# A minibinder against a Eubacteriales protein adenylyltransferase

The starting design is a 64-residue minibinder that rests its first helix and several strands against a mostly helical surface of a protein adenylyltransferase from Eubacteriales. The structures and effects described here come from a structural model and are plausible predictions, not measurements.

Target sequence: MDKVYCYPDTSVLKNKLDIHDKDQLITAETSLVAVRLYQLQKNPIRGSFDYDHLRHIHHYIFQDLYSWAEKTRTVNIAKTNLFCLVQFIPGYAESIFPAYYNDCMRAKDCPKEFIHIFTGHYADLNALHPFREGNGRSQREFAREICVKCGYAFDLRHTNHEEILLASIESLDSGSNASLEAIFKKCIKPLS

Starting binder: MKVRVSMEQWAKIHERVKKDKFVEGKYLVFRVKDENGKRQLLKVAVKDGYAYLIGSESLIKEFL

Predicted starting complex, target first:
């Protein structure tokens, strides 16, 4: 039970709407987040593709719901295995973001190499998981913006939530990015 | 009255109504004033890439 981010004796995240019911919070989040994601697709956050850029994306998506939007989490979190431990987040973030943008830009002229390089960096950011919630949606918008900057569309209509989830678990647990890369081969296409 | 609108239309409506909201059942509900100053409720659910709006006929017509 998370006493920092949740209402007492619940698993419901503290929120700006003072919603204490989990299903009602999901309802609000679904509707409010959808608007913000649509707006980002039309007018992306401008930035340097560093951690601050990801934080600005997270703030934009979750600003209606969470006062902790954009803030690095102060509790450890897990799916099947732990994500980056809180004490290591600053150092890991400093190491992964510069490589992500620069390596993707260097590989952009060869789609096969771009997708391979991009997949590895996507997996590294997934393992970082720096926010209490909303990491997937923020990471995917960040990833979409990297792709567009490099001349690629990032079209998630060629996959679904379950496929991405299972591939992400495989990556985190085993270190194999094969399933993620297969998904991204379907989703990443040259813009022109 | 219940209508389905695109996410583009919903994003525009949201900018007009976003301040005063709560949740009731399966809906995000906005407290709005219509063109005559009357207090009304606009209920919204987002599903499958569309927004479903529920409200009085006069209020819905203001947005369409």
């Amino acid at each position: 039970m998370d006493k920092v981010y949740c209402y007492p004796d619940t698993s419901v995240l503290k929120n700006k709407l003072d919603i204490h019911d989990k299903d009602q919070l999901i309802t609000a989040e679904t509707s409010l987040v959808a608007v913000r994601l649509y707006q980002l697709q039309k007018n992306p956050i401008r930035g340097s593709f560093d951690y601050d850029h990801l934080r600005h994306i997270h703030h934009y998506i979750f600003q209606d719901l969470y006062s902790w939007a954009e803030k690095t989490r102060t509790v450890n979190i897990a799916k099947t295995n732990l994500f980056c431990l809180v004490q290591f987040i600053p150092g890991y973030a400093e190491s992964i973001f510069p490589a992500y943008y620069n390596d993707c830009m260097r590989a952009k002229d060869c789609p096969k190499e771009f997708i391979h390089i991009f997949t590895g960096h996507y997996a590294d950011l997934n393992a970082l998981h720096p926010f209490r919630e909303g990491n997937g949606r923020s990471q995917r918008e960040f990833a979409r913006e990297i792709c567009v900057k490099c001349g690629y569309a990032f079209d998630l209509r060629h996959t679904n939530h379950e496929e991405i989830l299972l591939a992400s678990i495989e990556s985190l647990d085993s270190g194999s990015n094969a399933s993620l890369e297969a998904i991204f081969k379907k989703c990443i296409k040259p813009l022109s | 009255m219940k209508v389905r609108v695109s996410m583009e239309q919903w994003a525009k409506i949201h900018e007009r109504v976003k301040k005063d909201k709560f949740v009731e059942g399966k809906y995000l509900v906005f407290r709005v004033k219509d063109e005559n100053g009357k207090r009304q409720l606009l209920k919204v659910a987002v599903k499958d890439g569309y927004a479903y709006l529920i409200g009085s006929e006069s209020l819905i017509k203001e947005f369409l």

On the binder's first helix, Met7, Trp10 and His14 gather around target Val35, Ala11 lies against target Tyr38, and Glu15 hydrogen-bonds to target Gln39. From the strands, Lys21 reaches target Leu17 and Leu32, Val23 sits beside target Ile19, and Leu28 and Val46 cover target Ser31. Each variant is built on the running best and compared with it.

## p.Glu8Ala/p.Lys26Glu/p.Ala45Leu

Binder Glu8, Lys26 and Ala45 only graze target Tyr38, Thr27 and Ser31, respectively. Is it true that replacing all three would leave binding unaffected?

No, predicted binding drops, and the model cannot place the variant reliably. Such light contacts do not explain the loss, and no single replacement can be blamed.

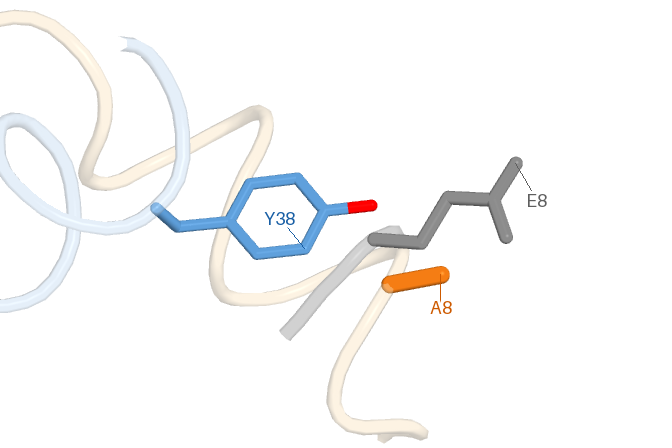
p.Glu8Ala beside target Tyr38, with the variant laid onto the earlier pose and, as in all close-ups, the old side chain gray, the new one orange and target residues blue. Each close-up shows one of several predicted models, with close polar atoms joined by dashes; the description keeps to bonds found in a majority of the models.

## p.His14Tyr/p.Val23Ile/p.Leu28Gln

Binder His14 rests on target Val35, Val23 on target Ile19, Gln24, Thr27 and Ala28, and Leu28 on target Ser31 and Leu32. After these replacements, how well does the binder bind?

Probably less well than before, and its predicted position becomes uncertain. Glutamine may be too polar beside target Leu32, or either larger side chain may crowd its neighbours.

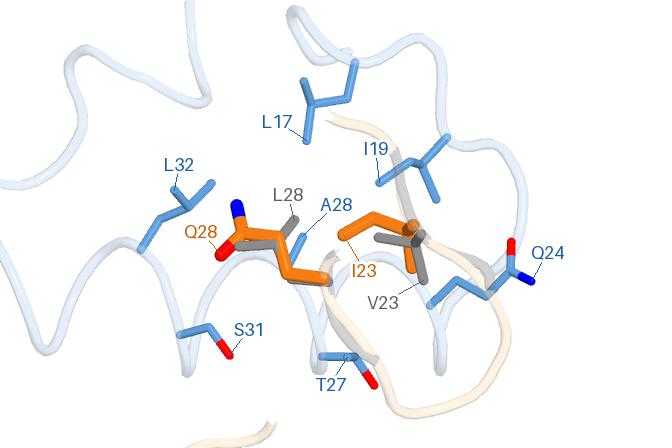
p.Val23Ile and p.Leu28Gln, laid onto the earlier pose, with target Leu17, Ile19, Gln24, Thr27, Ala28, Ser31 and Leu32.

## p.Val23Glu

Binder Val23 nestles among target Ile19, Gln24, Thr27 and Ala28. Is glutamate tolerated here without loss of affinity?

No, predicted affinity falls, and no dependable pose emerges. The likely cost is putting a longer, charged side chain into a partly nonpolar niche with no positive partner.

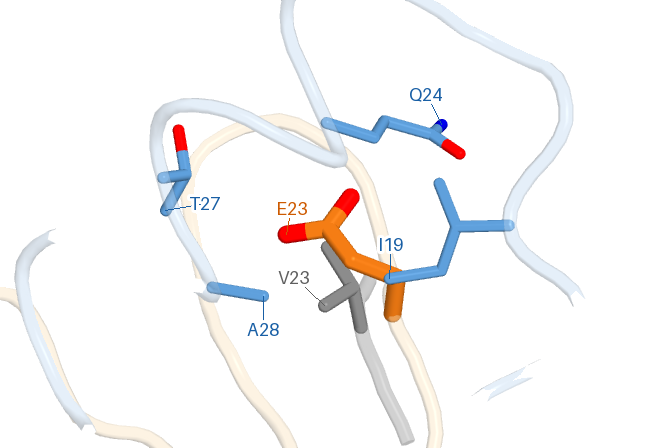
p.Val23Glu with target Ile19, Gln24, Thr27 and Ala28.

## p.Glu8Met/p.His14Leu/p.Val46Ile

Binder Glu8 brushes target Tyr38, His14 contacts target Val35, and Val46 lies on target Ser31. Up, down or flat: binding after these three replacements?

Down, the model predicts, and it settles on no clear arrangement. All three are hydrophobic, so greasiness alone seems insufficient. Shape may matter, though the culprit is unknown.

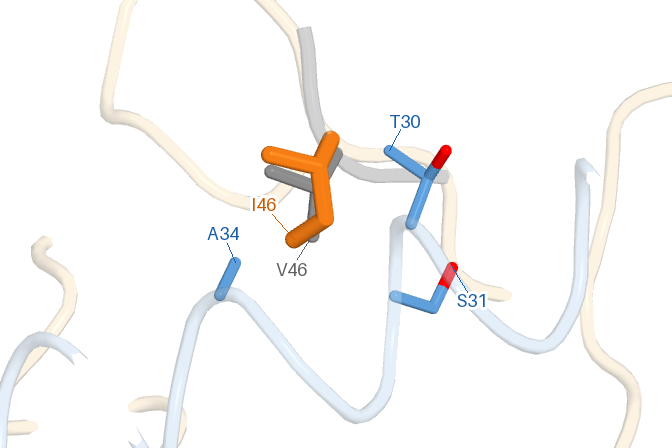
p.Val46Ile with target Thr30, Ser31 and Ala34.

## p.Ala11Leu/p.Glu15Gln/p.Leu28Ile

Binder Ala11 meets target Tyr38, Glu15 hydrogen-bonds to target Gln39, and Leu28 covers target Ser31 and Leu32. Is the combined effect on affinity enhancing, neutral or detrimental?

Detrimental, by prediction, with the binder's placement left in doubt. Glutamine can still form hydrogen bonds, but leucine may be too bulky at position 11, and isoleucine branches closer to the backbone than the leucine it replaces.

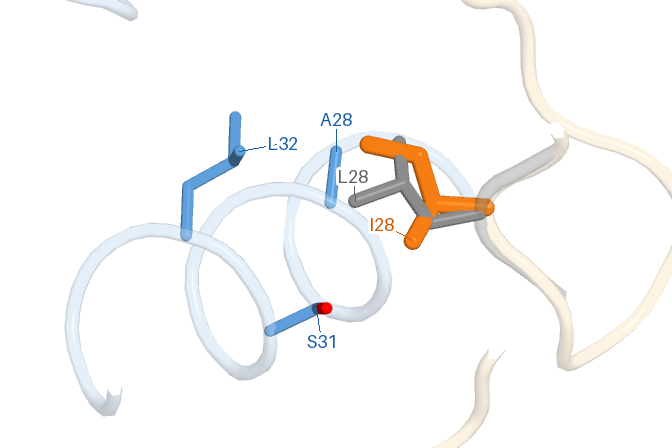
p.Leu28Ile with target Ala28, Ser31 and Leu32.

## p.Met7Ile

Binder Met7 lies across target Ala34, Val35 and Tyr38. Should the isoleucine variant bind worse than the running best?

No, it is predicted to bind far better, and it becomes the running best. Ile7 keeps target Ala34 and Tyr38 but releases Val35. Binder Trp10 gains a hydrogen bond to the backbone of target Ser31, and Val46 gains target Thr30 and Ala34, while Val23 loses target Ala28. The shorter, stiffer side chain probably lets the surrounding surface seat more closely.

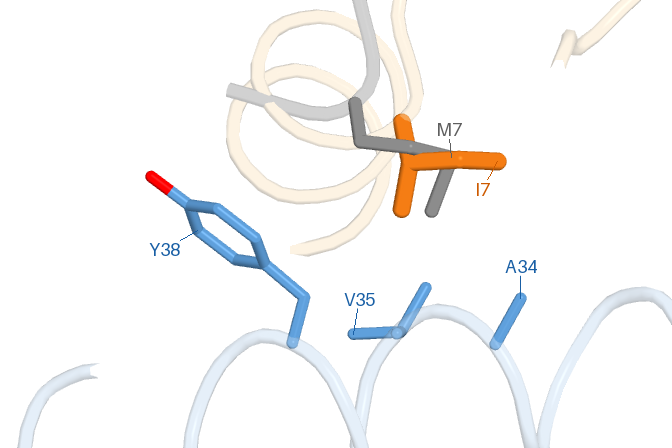
p.Met7Ile with target Ala34, Val35 and Tyr38.

## p.Lys21Thr/p.Leu28Trp

Binder Lys21 stretches along target Leu17 and Leu32, and Leu28 now touches target Ala28, Ser31 and Leu32. Would this pair of replacements leave binding unaffected?

No, predicted binding drops sharply, and the model finds no convincing fit. Threonine lacks lysine's reach, and tryptophan may overfill the space against the target helix. Either could be responsible.

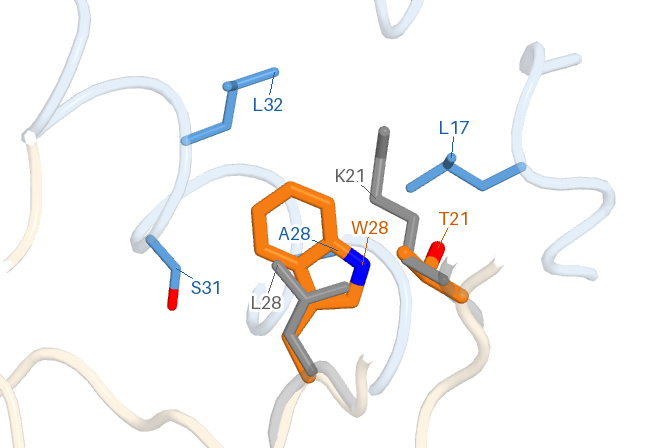
p.Leu28Trp and p.Lys21Thr with target Leu17, Ala28, Ser31 and Leu32.

## p.Glu8Arg

In the running best, binder Glu8 leans on target Tyr38. How well does the binder bind with arginine there?

Probably less well than before. Arg8 still leans on Tyr38 in the model, so the contacts do not explain the decline, although the reversed charge might contribute.

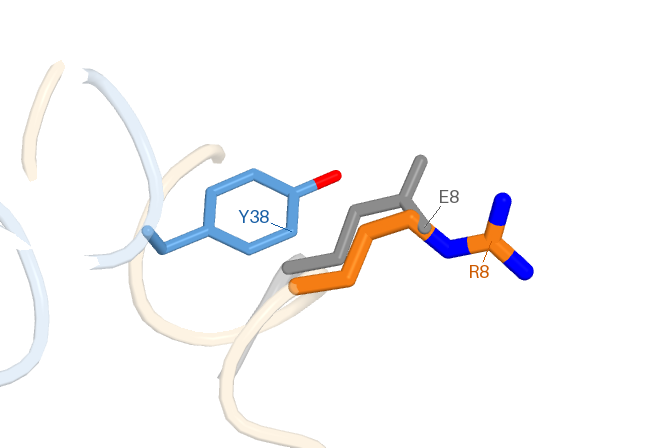
p.Glu8Arg with target Tyr38.

## p.Ala11Trp

Binder Ala11 sets its methyl group against target Tyr38. Is tryptophan tolerated without loss of affinity?

No, much of the predicted affinity is lost, along with any trustworthy pose. The helices probably approach too closely here for a large ring, which also fits the earlier loss in the variant carrying Leu11.

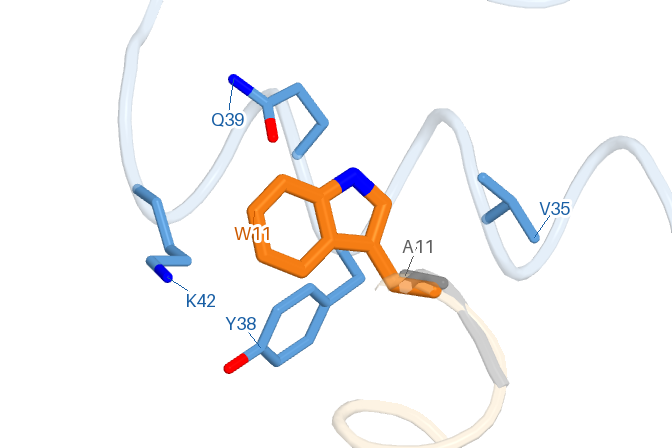
p.Ala11Trp with target Val35, Tyr38, Gln39 and Lys42.

## p.Tyr27Thr

Binder Tyr27 makes only glancing contact with target Thr27. Does binding go up, go down or stay flat with threonine in its place?

Down, according to the prediction. The glancing contact persists, and binder Glu15 even gains a salt bridge to target Arg36, so the interface offers no explanation. The tyrosine may help support the binder's own fold.

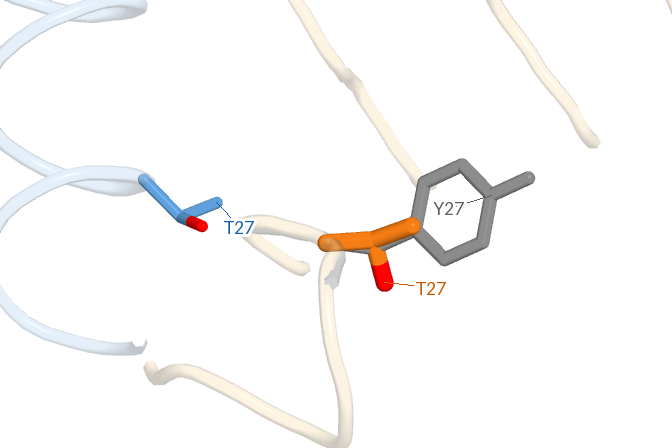
Binder p.Tyr27Thr with target Thr27.

## p.His14Ile/p.Tyr27Leu/p.Val44His

Binder His14 sits on target Val35, while Tyr27 and Val44 skim target Thr27 and Ser31, respectively. Are these replacements together enhancing, neutral or detrimental?

Strongly detrimental to predicted affinity, with no well-defined complex. Isoleucine may fit poorly at position 14, or the two strand replacements may disturb the binder's sheet.

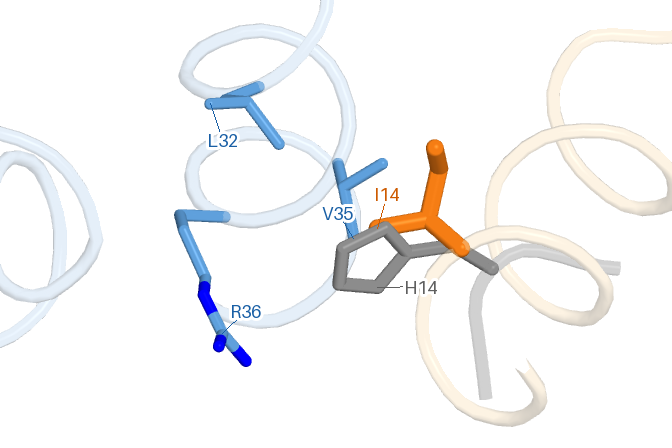
p.His14Ile, laid onto the earlier pose, with target Leu32, Val35 and Arg36.

## p.Trp10Tyr/p.Gly25Asp

Binder Trp10 hydrogen-bonds to the backbone of target Ser31 and presses on Val35, while Gly25, in a loop, hardly reaches target Gln24. Should this variant bind worse than the running best?

No, it is expected to bind better, and both replacements are carried forward. Tyr10 preserves the hydrogen bond and the Val35 contact and also packs against Ser31, while Asp25 remains peripheral. Binder Glu15 gains a salt bridge to target Arg36, and target Ala28 now meets binder Val23 instead of Leu28. The smaller ring may fit more snugly, but its share cannot be separated from the aspartate's.

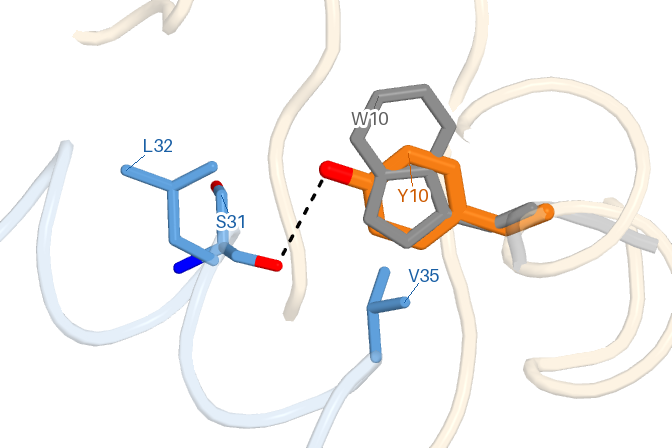
p.Trp10Tyr with target Ser31, Leu32 and Val35.

## p.Arg39Glu/p.Gly55Ala

Binder Arg39 and Gly55 lie on strands and have no lasting contact with the target. Is it true that replacing them would leave binding unaffected?

Yes, predicted binding is essentially unchanged, and the running best stays. Neither new side chain engages the target, which probably explains why even a charge reversal passes unnoticed.

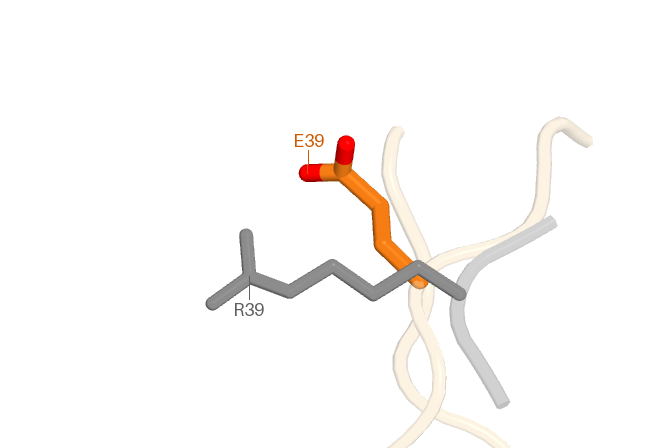
Binder p.Arg39Glu, with no target residue close enough to be drawn.

## p.His14Phe/p.Ala45Glu/p.Gly55Ala

Binder His14 contacts target Val35, Ala45 grazes target Ser31, and Gly55 stays clear. After these replacements, how well does the binder bind?

Probably better than before, so this becomes the running best. Phe14 spreads across target Leu32, Val35 and Arg36. Glu45 remains marginal, Ala55 remains out of contact, and binder Tyr10 loses its packing against target Ser31. The broad nonpolar ring is the likeliest contributor, though it is never tested alone. Tyrosine, leucine and isoleucine at position 14 appear only in losing combinations, so their own effects remain unknown.

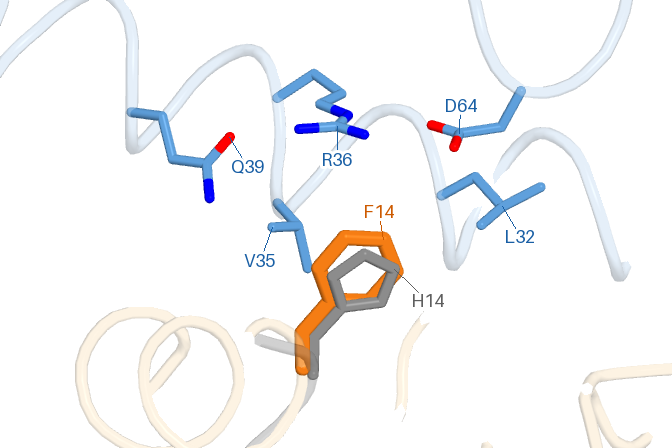
p.His14Phe with target Leu32, Val35, Arg36, Gln39 and Asp64.

## p.Val23Leu/p.Asp25Gln

Binder Val23 fits against target Ile19, Gln24 and Ala28, and Asp25 lightly touches target Gln24 and Thr27. Are these replacements tolerated without loss of affinity?

No, predicted affinity falls steeply. Leu23 keeps the same partners and Gln25 brushes only Gln24, but binder Val46 loses target Ala34. The longer leucine may nudge the sheet away, consistent with the losses in variants carrying Ile23 or Glu23, though Gln25 could share the blame.

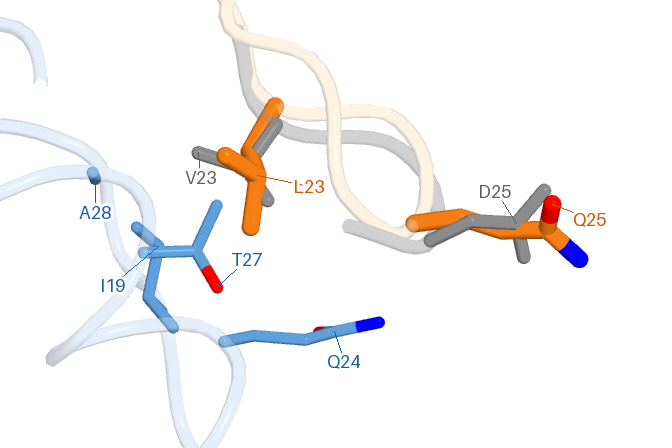
p.Val23Leu and p.Asp25Gln with target Ile19, Gln24, Thr27 and Ala28.

## The best design and what the target wants

The overall best carries p.Met7Ile/p.Trp10Tyr/p.His14Phe/p.Gly25Asp/p.Ala45Glu/p.Gly55Ala. Its interface is modelled with confidence, and it is predicted to bind far better than the start.

Final binder: MKVRVSIEQYAKIFERVKKDKFVEDKYLVFRVKDENGKRQLLKVEVKDGYAYLIASESLIKEFL

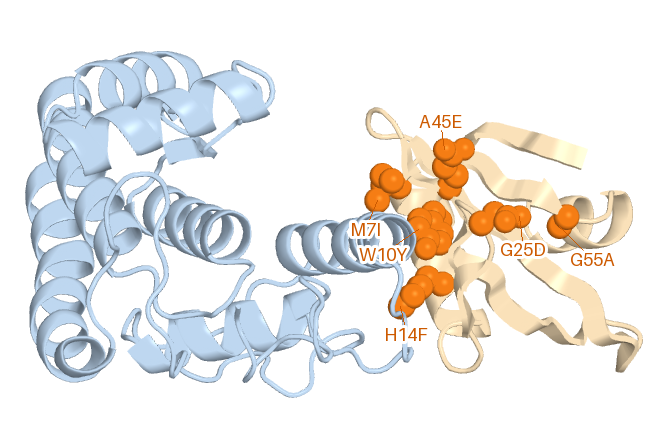
The whole final complex, with the target pale blue, the binder pale orange and the side chains that differ from the start as orange spheres.

On the binder's helix, the predictions favor compact, branched Ile7 against target Ala34 and Tyr38, with small Ala11 and acidic Glu8 also beside Tyr38. The best design has aromatic rings flanking target Val35: Tyr10, which hydrogen-bonds to the Ser31 backbone, and Phe14, which also covers Leu32 and Arg36. Binder Glu15 adds a hydrogen bond to target Gln39.

On the strands, the predictions favor keeping modest nonpolar side chains: Val23 by target Ile19, Leu28 over target Ser31 and Leu32, and Val46 against target Thr30, Ser31 and Ala34. Long binder Lys21 lies along target Leu17 and Leu32 and forms a salt bridge with target Asp64. Binder Lys18 sits near the like charge of target Arg36, a possible weakness left untested.

The predictions argue against bulk at binder position 11, negative charge and perhaps extra size at 23, arginine at 8, and trading Tyr27 for threonine. Overall, they favor close-fitting shapes over simply larger or greasier side chains.